# Reviewing an antibody Fv against prephenate dehydrogenase

The surface this antibody Fv covers on prephenate dehydrogenase from Alteromonadaceae is mostly helical, with a few loop residues. It is rich in glutamate, aspartate and glutamine, with a methionine among them.

Target sequence: MQAVHAQLQETIQALYRKAVDADNKLDQLQQAQQGKFTAVFSTDSGFRSKSKRFTPYVQEIAEDWQQLKEMDEEEAKTALPQLVAKLQLALETVTRFQQSLK

Starting Fv: VH: QVQLVQSGAEVKKPGASVKVSCKASGYGLFQKALHWVRQAPGQGLEWMGRILTRTYLTKYAPRLQDRVTMTRDTSTSTVYMELSSLRSEDTAVYYCARLVRDGNDSSYDRVYWGQGTTVTVSS VL: DVVMTQSPLSLPVTLGQPASISCKSSQSLLDSNGKSSLNWFQQRPGQSPRRLIYKNTNRDSGVPDRFSGSGSGTDFTLKISRVEAEDVGVYYCMQSYTSRFTFGQGTRLEIK

A model of the two together, with the target as the first chain:
């Protein structure tokens, strides 16, 4: 589990930096009154948060990771797939958003 | 301003159940594991179990696992500990606490204790 | 589960003198980082416990430097270099290595 936590920490940190940059771009678009923004993820995405910005979802992932660190190996096997899925979805979505700004 | 506030004292008869509440107030407190620890009069601390508030995963002390149930209500940031089939030896102060499993070198290491709830089991 | 054994269970000490409390675990508490998942708590009369030491050697915020933890693996010691009147209470070791935490029996520190 130690290697998994090290990888999760690194990935979450990278995602957070991308989310901050993406939110700054959203703020610039909002200031220029360009684009329409709804919640980033739908209610069936697995996220509990509902936000037009990316960083609240990354904060949720970070909190889920903090609870994962409290789990024994059997509990972690059960919870880890959902956390990874959220992380992948957030990373993919931030990346698509950044690419759409061309 | 982070605190854990517990429900008031209870007097119960043998064979009954008791349910103690613990409301978590303040930044991030409900986002971590919450634990229950009891202390019989003049005795040491006994860890009863913990609940992971976001995943609903529980772990209980083996001596109590057949009688203890821990639940949570995320809308009120409250956890509950229910102990069934009460005996006189269950007379104790029951604490909720934010304790940290520190094998993972977490920098989020602050510990908080509730004020305690006295449960008295007598005929 | 991990059994934590403290000694002594009662410790009368003269003010200004050192005190030492031993805690032994039934299994190693060393994590993969070489740190021991061992905590020390103080409970003053009539109060909730408070943490003094975490990861065996780190003092919690606001804990005086006269408190120190030492040892490794299965054998641990809490030392108070100069006992003060406010140190009266019961001291507990607790392992946080496994998901089911366990406490030692407690050591009652009293002023002679």
């Amino acid at each position: 589990m130690q290697a998994v936590h090290a990888q999760l920490q690194e990935t979450i940190q990278a995602l957070y930096r991308k989310a901050v940059d993406a939110d700054n771009k959203l703020d610039q678009l909002q200031q220029a009154q360009q684009g329409k923004f709804t919640a980033v993820f739908s209610t069936d995405s697995g996220f509990r948060s509902k936000s037009k910005r990316f960083t609240p979802y990354v904060q949720e992932i970070a909190e889920d990771w903090q609870q994962l660190k409290e789990m024994d190996e059997e509990e972690a096997k059960t919870a880890l797939p959902q956390l990874v899925a959220k992380l992948q979805l957030a990373l993919e979505t931030v990346t698509r958003f950044q690419q759409s700004l061309k | 301003q982070v605190q854990l506030v517990q429900s008031g004292a209870e007097v119960k008869k043998p064979g009954a159940s008791v349910k103690v509440s613990c409301k978590a107030s303040g930044y991030g407190l409900f986002q971590k594991a919450l634990h229950w620890v009891r202390q019989a009069p003049g005795q040491g601390l006994e860890w009863m179990g913990r609940i992971l508030t976001r995943t609903y995963l529980t772990k209980y002390a083996p001596r109590l696992q057949d009688r203890v149930t821990m639940t949570r209500d995320t809308s009120t940031s409250t956890v509950y500990m229910e102990l069934s089939s009460l005996r006189s030896e269950d007379t104790a102060v029951y604490y909720c606490a934010r304790l940290v499993r520190d094998g993972n070198d977490s920098s989020y290491d602050r510990v908080y204790w509730g004020q305690g709830t006295t449960v008295t089991v007598s005929s | 589960d991990v059994v934590m054994t403290q000694s002594p269970l009662s410790l009368p000490v003269t003010l200004g003198q050192p005190a030492s409390i031993s805690c032994k675990s039934s299994q190693s508490l060393l994590d993969s980082n070489g740190k021991s998942s061992l905590n020390w708590f103080q409970q003053r009369p009539g109060q909730s416990p408070r943490r003094l030491i975490y990861k065996n050697t780190n003092r919690d915020s606001g804990v005086p430097d006269r408190f120190s933890g030492s040892g490794s693996g299965t054998d641990f010691t809490l030392k108070i270099s100069r006992v003060e009147a406010e140190d009266v209470g019961v001291y507990y070791c607790m392992q946080s290595y496994t998901s089911r935490f366990t406490f030692g029996q407690g050591t009652r520190l009293e002023i002679k």

All structures and binding outcomes here come from computation rather than measurement. Numbering is sequential along each chain, and binder residues are marked heavy or light. Each design is compared with its parent, the best design so far, and its mutations carry forward only if it becomes the new parent.

## Heavy arginine 54 to asparagine

Heavy Arg54 in CDR-H2 forms salt bridges with target Glu63 and Asp64 and contacts Gln67, while lying near the target's Arg48. With asparagine, the design is predicted to bind better and becomes the parent.

Heavy Asn54 hydrogen-bonds to target Asp64, keeps the backbone bond to Gln67, and rests against Arg48 and Gln67. Heavy Leu52 also gains contact with target Gln67. Relief of repulsion between the arginines probably outweighs the lost salt bridges.

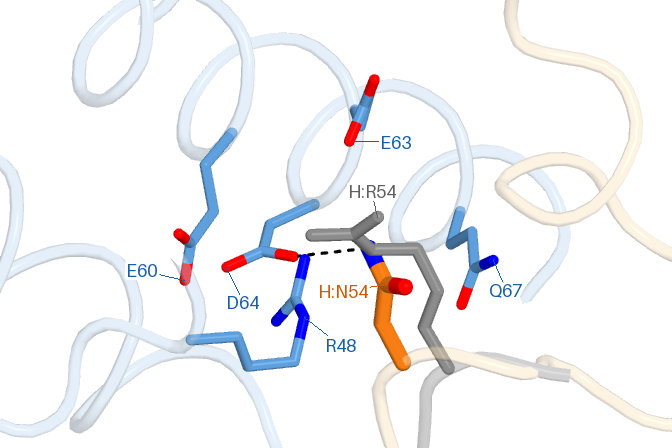
Heavy arginine 54 (gray) to asparagine (orange), with target Arg48, Glu63, Asp64 and Gln67 in blue. Only one of the repeated predictions is pictured each time, with dashes for its possible hydrogen bonds; the description keeps to bonds found in a majority of the models.

## Heavy serine 106 to asparagine

Heavy Ser106 in CDR-H3 only grazes target Gln66. Mutation to asparagine leaves predicted affinity about the same. The new amide hydrogen-bonds to target Glu70, but heavy Arg101 loses its bond to that residue's backbone, so gain and loss may cancel.

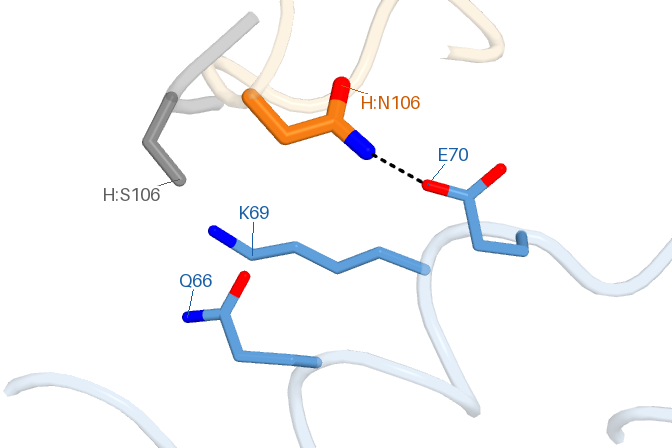
Heavy serine 106 to asparagine, with target Gln66, Lys69 and Glu70.

## Light serine 32 to aspartate

Light Ser32 in CDR-L1 hydrogen-bonds to target Gln2. With aspartate, the modelled interface is comparable to the parent's. Packing against the same glutamine replaces the bond, which suggests that the bond itself matters little.

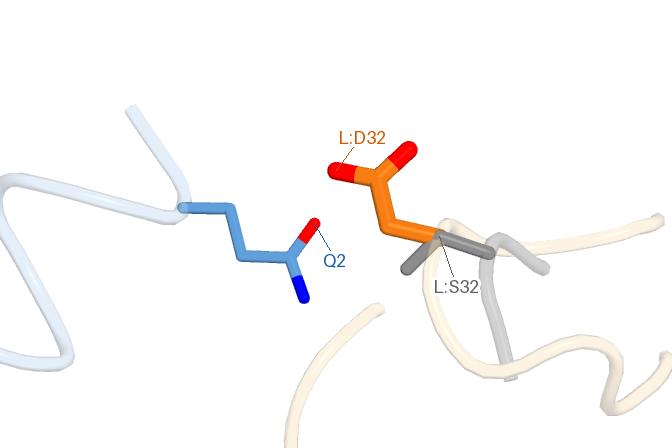
Light serine 32 to aspartate, beside target Gln2.

## Heavy lysine 59 to histidine

Heavy Lys59 in CDR-H2 forms a salt bridge with target Asp72 and lies against Glu75. Predicted affinity decreases with histidine.

The ring touches and hydrogen-bonds to both acids, but the salt bridge is gone, as is heavy Arg101's bond to the target Glu70 backbone. Histidine is mostly neutral, so it probably complements this acidic patch less well than lysine.

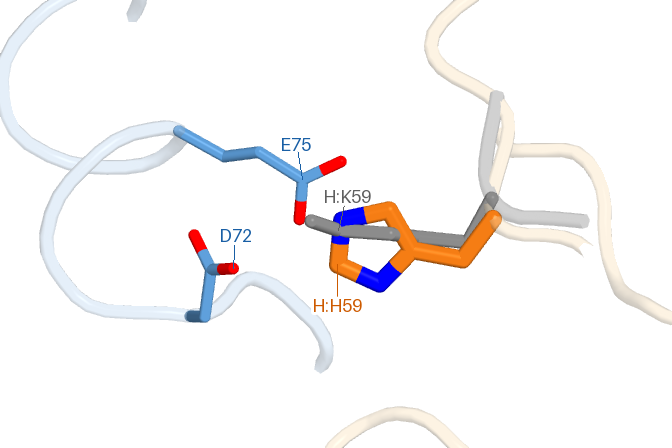
Heavy lysine 59 to histidine, with target Asp72 and Glu75.

## Heavy serine 106 to lysine

Heavy Ser106, in faint contact with target Gln66, now becomes lysine. The design is predicted to bind about as well as the parent. Lysine finds no stable partner, and heavy Leu52 loses its packing against target Gln67. Positive charge without a partner seems to add little, even near an acidic surface.

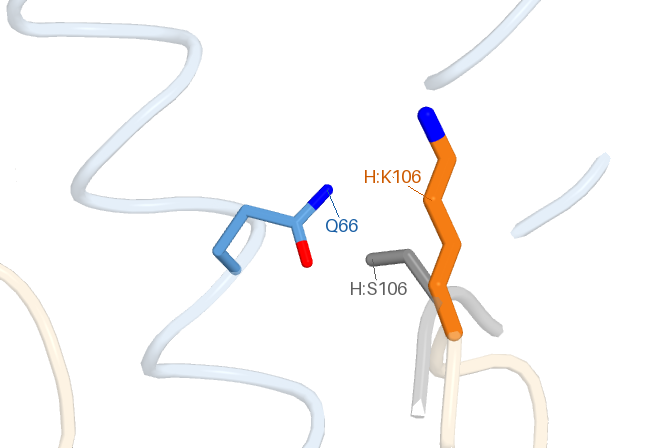
Heavy serine 106 to lysine, with target Gln66.

## Light serine 99 to threonine

Light Ser99 in CDR-L3 brushes target Glu70 and Asp72. The modelled interface improves with threonine, making this the new parent.

Light Thr99 sits against target Met71 and Asp72, while heavy Leu52 gives up its contact with target Gln67. The added methyl group likely fills space beside the target loop without sacrificing the polar hydroxyl.

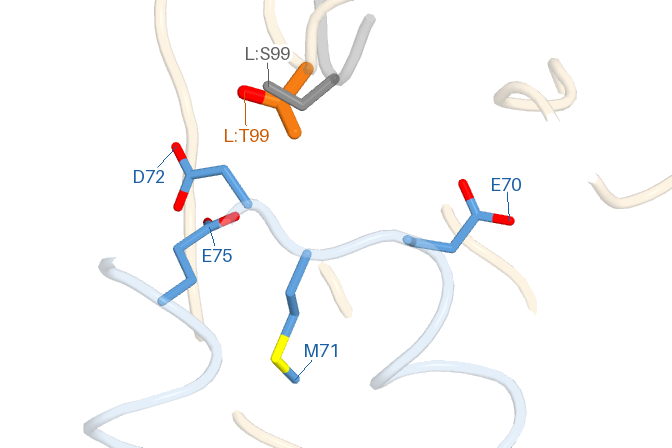
Light serine 99 to threonine, with target Glu70, Met71 and Asp72.

## Heavy aspartate 102 to serine

Heavy Asp102 in CDR-H3 has no lasting contact with the target. Predicted affinity is essentially unchanged with serine, which only skims target Glu70, although light Asn33 gains a hydrogen bond to target Gln2. The aspartate may be too far from the target's acids for its charge to matter.

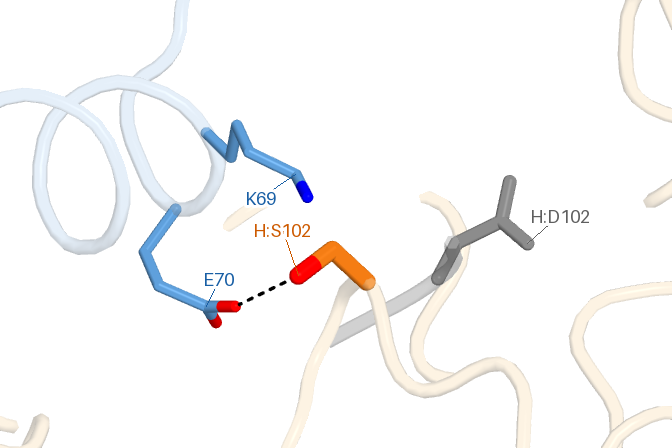
Heavy aspartate 102 to serine, with target Lys69 and Glu70.

## Heavy arginine 101 to methionine

Heavy Arg101 in CDR-H3 lies along target Glu70 and hydrogen-bonds to the Met71 backbone. The methionine design is predicted to bind much like the parent.

Methionine keeps the packing but loses the bond, and heavy Ala33 and Leu52 no longer rest on target Glu70. A long side chain against that glutamate may count for more here than charge.

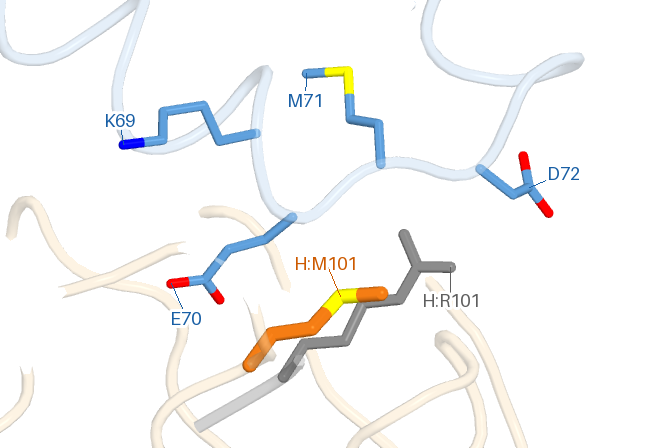
Heavy arginine 101 to methionine, with target Glu70 and Met71.

## Heavy arginine 50 to glycine

Heavy Arg50 in CDR-H2 forms a salt bridge with target Glu75 and hydrogen-bonds to the Glu70 backbone. With glycine, predicted affinity decreases sharply. The complex cannot be modelled reliably, so its contacts are unknown. Glycine has no side chain to supply either interaction, which suggests the loss of an anchor.

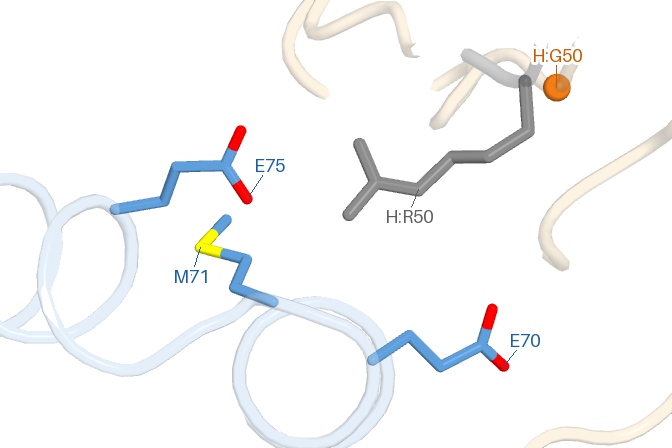
Heavy arginine 50 to glycine, with target Glu70, Met71 and Glu75.

## Heavy arginine 50 to histidine

The same heavy Arg50, linking target Glu75 and the Glu70 backbone, becomes histidine. This design is predicted to bind far worse than the parent.

Histidine retains only a hydrogen bond to target Glu75. Heavy Leu52 comes away from target Glu70, and a new salt bridge from heavy Arg98 to that glutamate does not compensate. Together, the glycine and histidine results suggest that the position needs arginine's reach and charge.

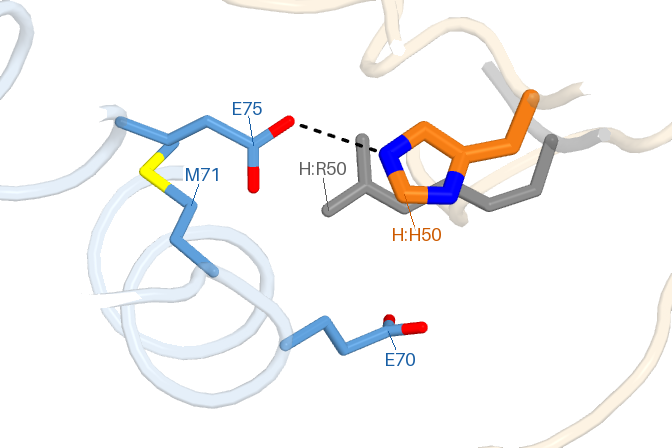
Heavy arginine 50 to histidine, with target Glu70, Met71 and Glu75.

## Heavy lysine 32 to alanine and leucine 57 to phenylalanine

Heavy Lys32 in CDR-H1, which just reaches target Gln67, becomes alanine. Heavy Leu57 in CDR-H2, which covers target Met71 and Glu75, becomes phenylalanine. Predicted affinity increases, and both mutations carry forward.

Heavy Phe57 keeps the leucine's contacts and extends to target Thr78, while heavy Ala32 stays marginal. Light Asn33 gains a hydrogen bond to target Gln2, heavy Gln31 loses its backbone bond to target Gln67, and heavy Asn54 leaves target Arg48. Broader coverage by the aromatic ring is a plausible reason, but neither mutation is tested alone, so neither can take the credit.

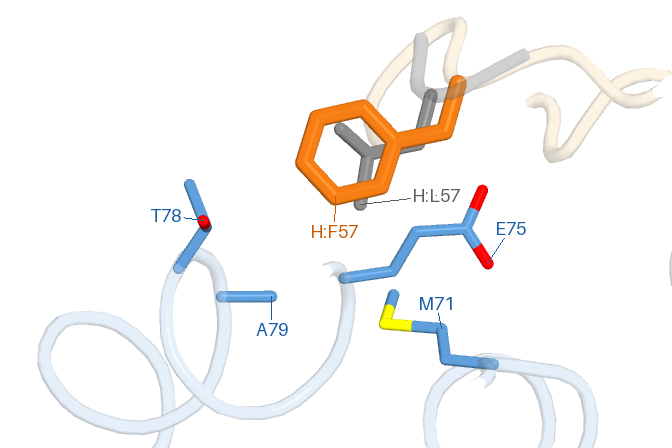
Heavy leucine 57 to phenylalanine, with target Met71, Glu75, Thr78 and Ala79.

## Heavy aspartate 102 to serine, revisited

Heavy Asp102 still lacks a stable target contact in this parent. Serine again makes no appreciable difference to predicted affinity. It also fails to engage the target, consistent with a peripheral position.

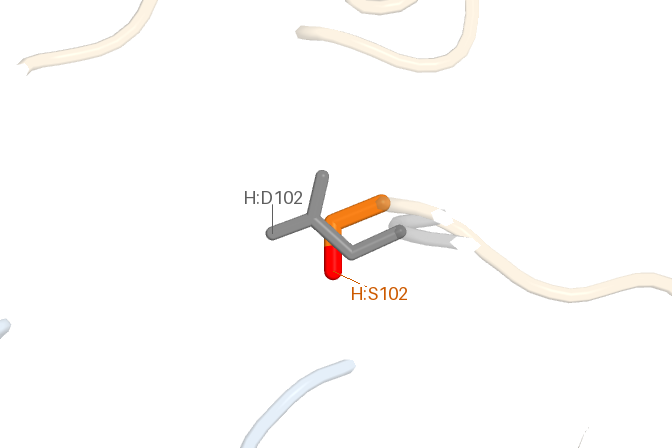
Heavy aspartate 102 to serine, with no target residue close enough to draw.

## Light asparagine 56 to alanine

Light Asn56 in CDR-L2 makes no persistent contact with the target. With alanine, the modelled interface neither improves nor deteriorates. Alanine makes no such contact either, so the position probably lies outside the binding surface.

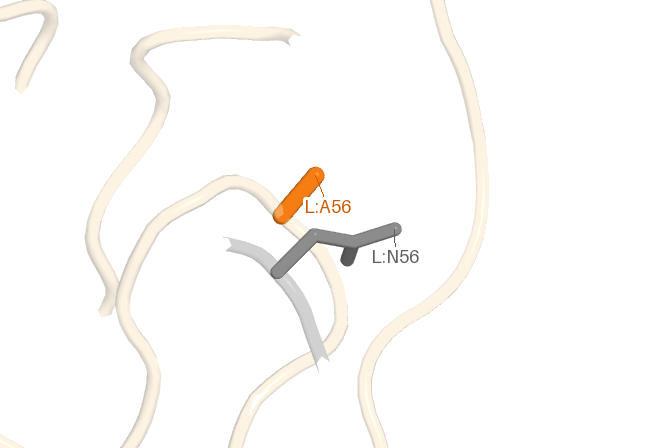
Light asparagine 56 to alanine, with no target residue in range.

## Heavy threonine 58 to tyrosine and arginine 101 to glutamine

Heavy Thr58 in CDR-H2, which grazes target Glu75, becomes tyrosine. Heavy Arg101, which lies against target Glu70 and shares backbone hydrogen bonds with it and Met71, becomes glutamine. The modelled interface deteriorates greatly.

Heavy Tyr58 still only grazes target Glu75, and heavy Gln101 scarcely reaches target Lys69 and Glu70. Heavy Thr55 and Phe57 gain packing against target Met71 and Ala79, respectively. Glutamine's loss of the packing that methionine preserved may contribute, but the bulky tyrosine could also be responsible.

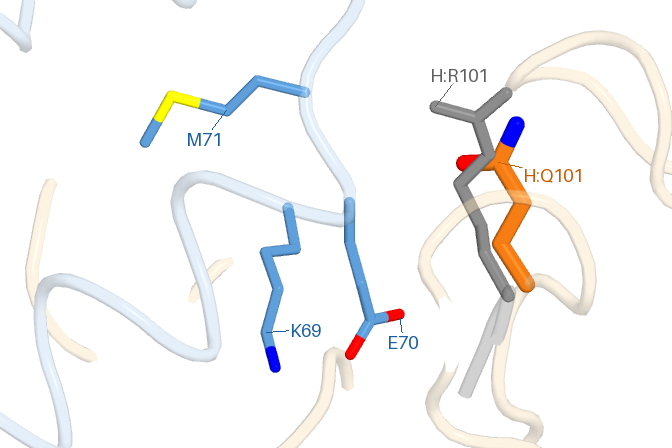
Heavy arginine 101 to glutamine, with target Lys69, Glu70 and Met71.

## Heavy glycine 103 to alanine

Heavy Gly103 in CDR-H3 has no regular target partner. Predicted affinity holds level with alanine. No contact appears, and the loop seems to accommodate the extra methyl group.

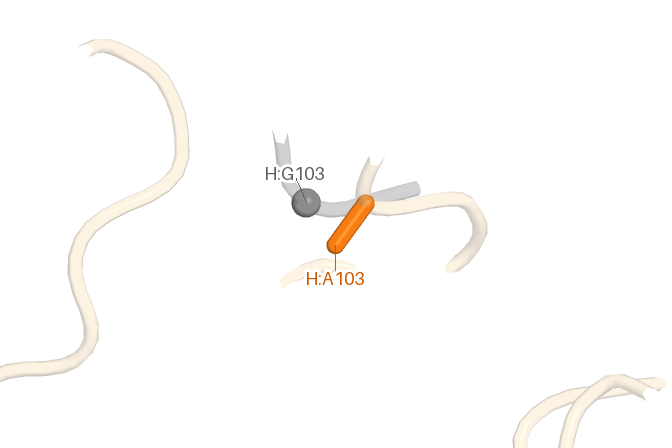
Heavy glycine 103 to alanine, with no target residue near enough to show.

## Heavy tyrosine 108 to asparagine

Heavy Tyr108 in CDR-H3 hydrogen-bonds to target Gln59 and leans on Gln66. The asparagine design is predicted to bind about equally well. The shorter side chain loses both contacts, suggesting that they contribute little.

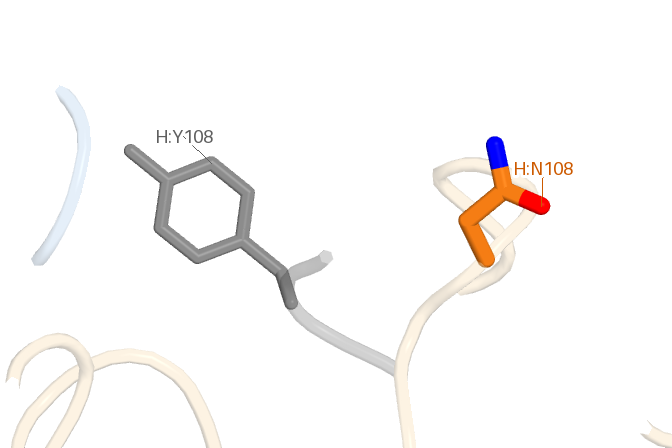
Heavy tyrosine 108 to asparagine, with the parent overlaid on the new pose and no target residue in range.

## Heavy leucine 29 to phenylalanine

Heavy Leu29 in CDR-H1 makes no sustained contact with the target. Predicted affinity increases with phenylalanine, and the mutation is kept. The ring does not engage the target either, so contacts do not explain the gain. It might help shape the loop from within.

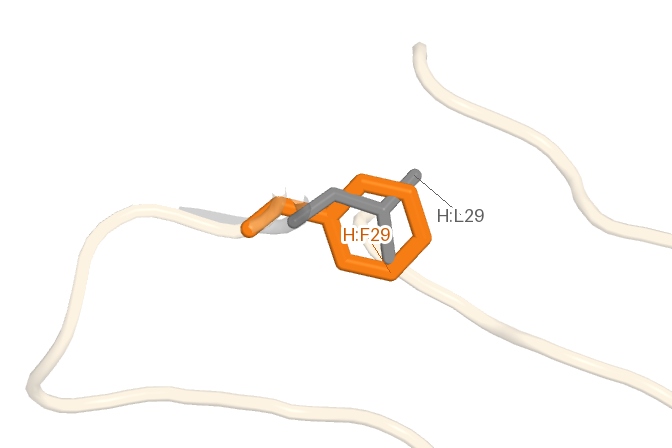
Heavy leucine 29 to phenylalanine, with no target residue close enough to draw.

## The resulting Fv and what the target wants

The best design is predicted to bind far better than the start, and its interface is modelled with confidence. It carries heavy leucine 29 to phenylalanine, lysine 32 to alanine, arginine 54 to asparagine and leucine 57 to phenylalanine, plus light serine 99 to threonine.

Final Fv: VH: QVQLVQSGAEVKKPGASVKVSCKASGYGFFQAALHWVRQAPGQGLEWMGRILTNTYFTKYAPRLQDRVTMTRDTSTSTVYMELSSLRSEDTAVYYCARLVRDGNDSSYDRVYWGQGTTVTVSS VL: DVVMTQSPLSLPVTLGQPASISCKSSQSLLDSNGKSSLNWFQQRPGQSPRRLIYKNTNRDSGVPDRFSGSGSGTDFTLKISRVEAEDVGVYYCMQSYTTRFTFGQGTRLEIK

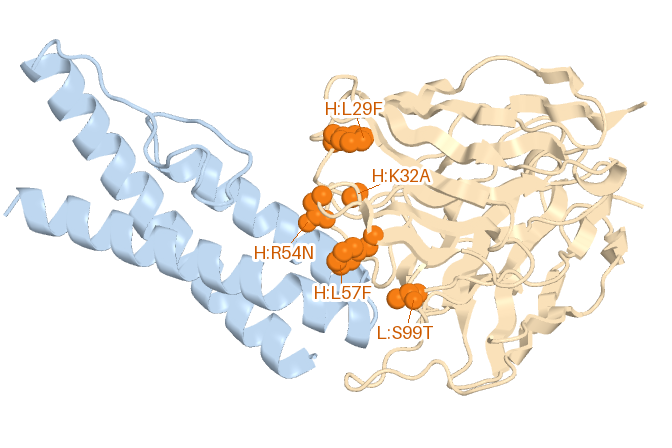
The final complex, with the target pale blue, the binder pale orange and the mutated side chains as orange spheres.

The predictions favor long, positive side chains paired with particular acids: heavy Arg50 with target Glu75, and heavy Lys59 with target Asp72. Near target Arg48 they prefer neutral asparagine at heavy position 54, which bonds to target Asp64 and joins heavy Phe30 and Thr53 in holding target Gln67.

They also favor close packing around target Met71, supplied by light Thr99 and the hydrophobic heavy Leu52 and Phe57, although the phenylalanine is supported only together with heavy Ala32. Heavy position 101 appears to need a long side chain against target Glu70, either arginine or methionine. Phenylalanine is preferred at heavy position 29 despite making no direct contact.

The predictions argue against shortening and neutralizing heavy Arg50 or Lys59, placing arginine beside target Arg48, or combining heavy Tyr58 with Gln101. They show little to gain from the mutations tried at heavy positions 102, 103, 106 and 108 or light positions 32 and 56.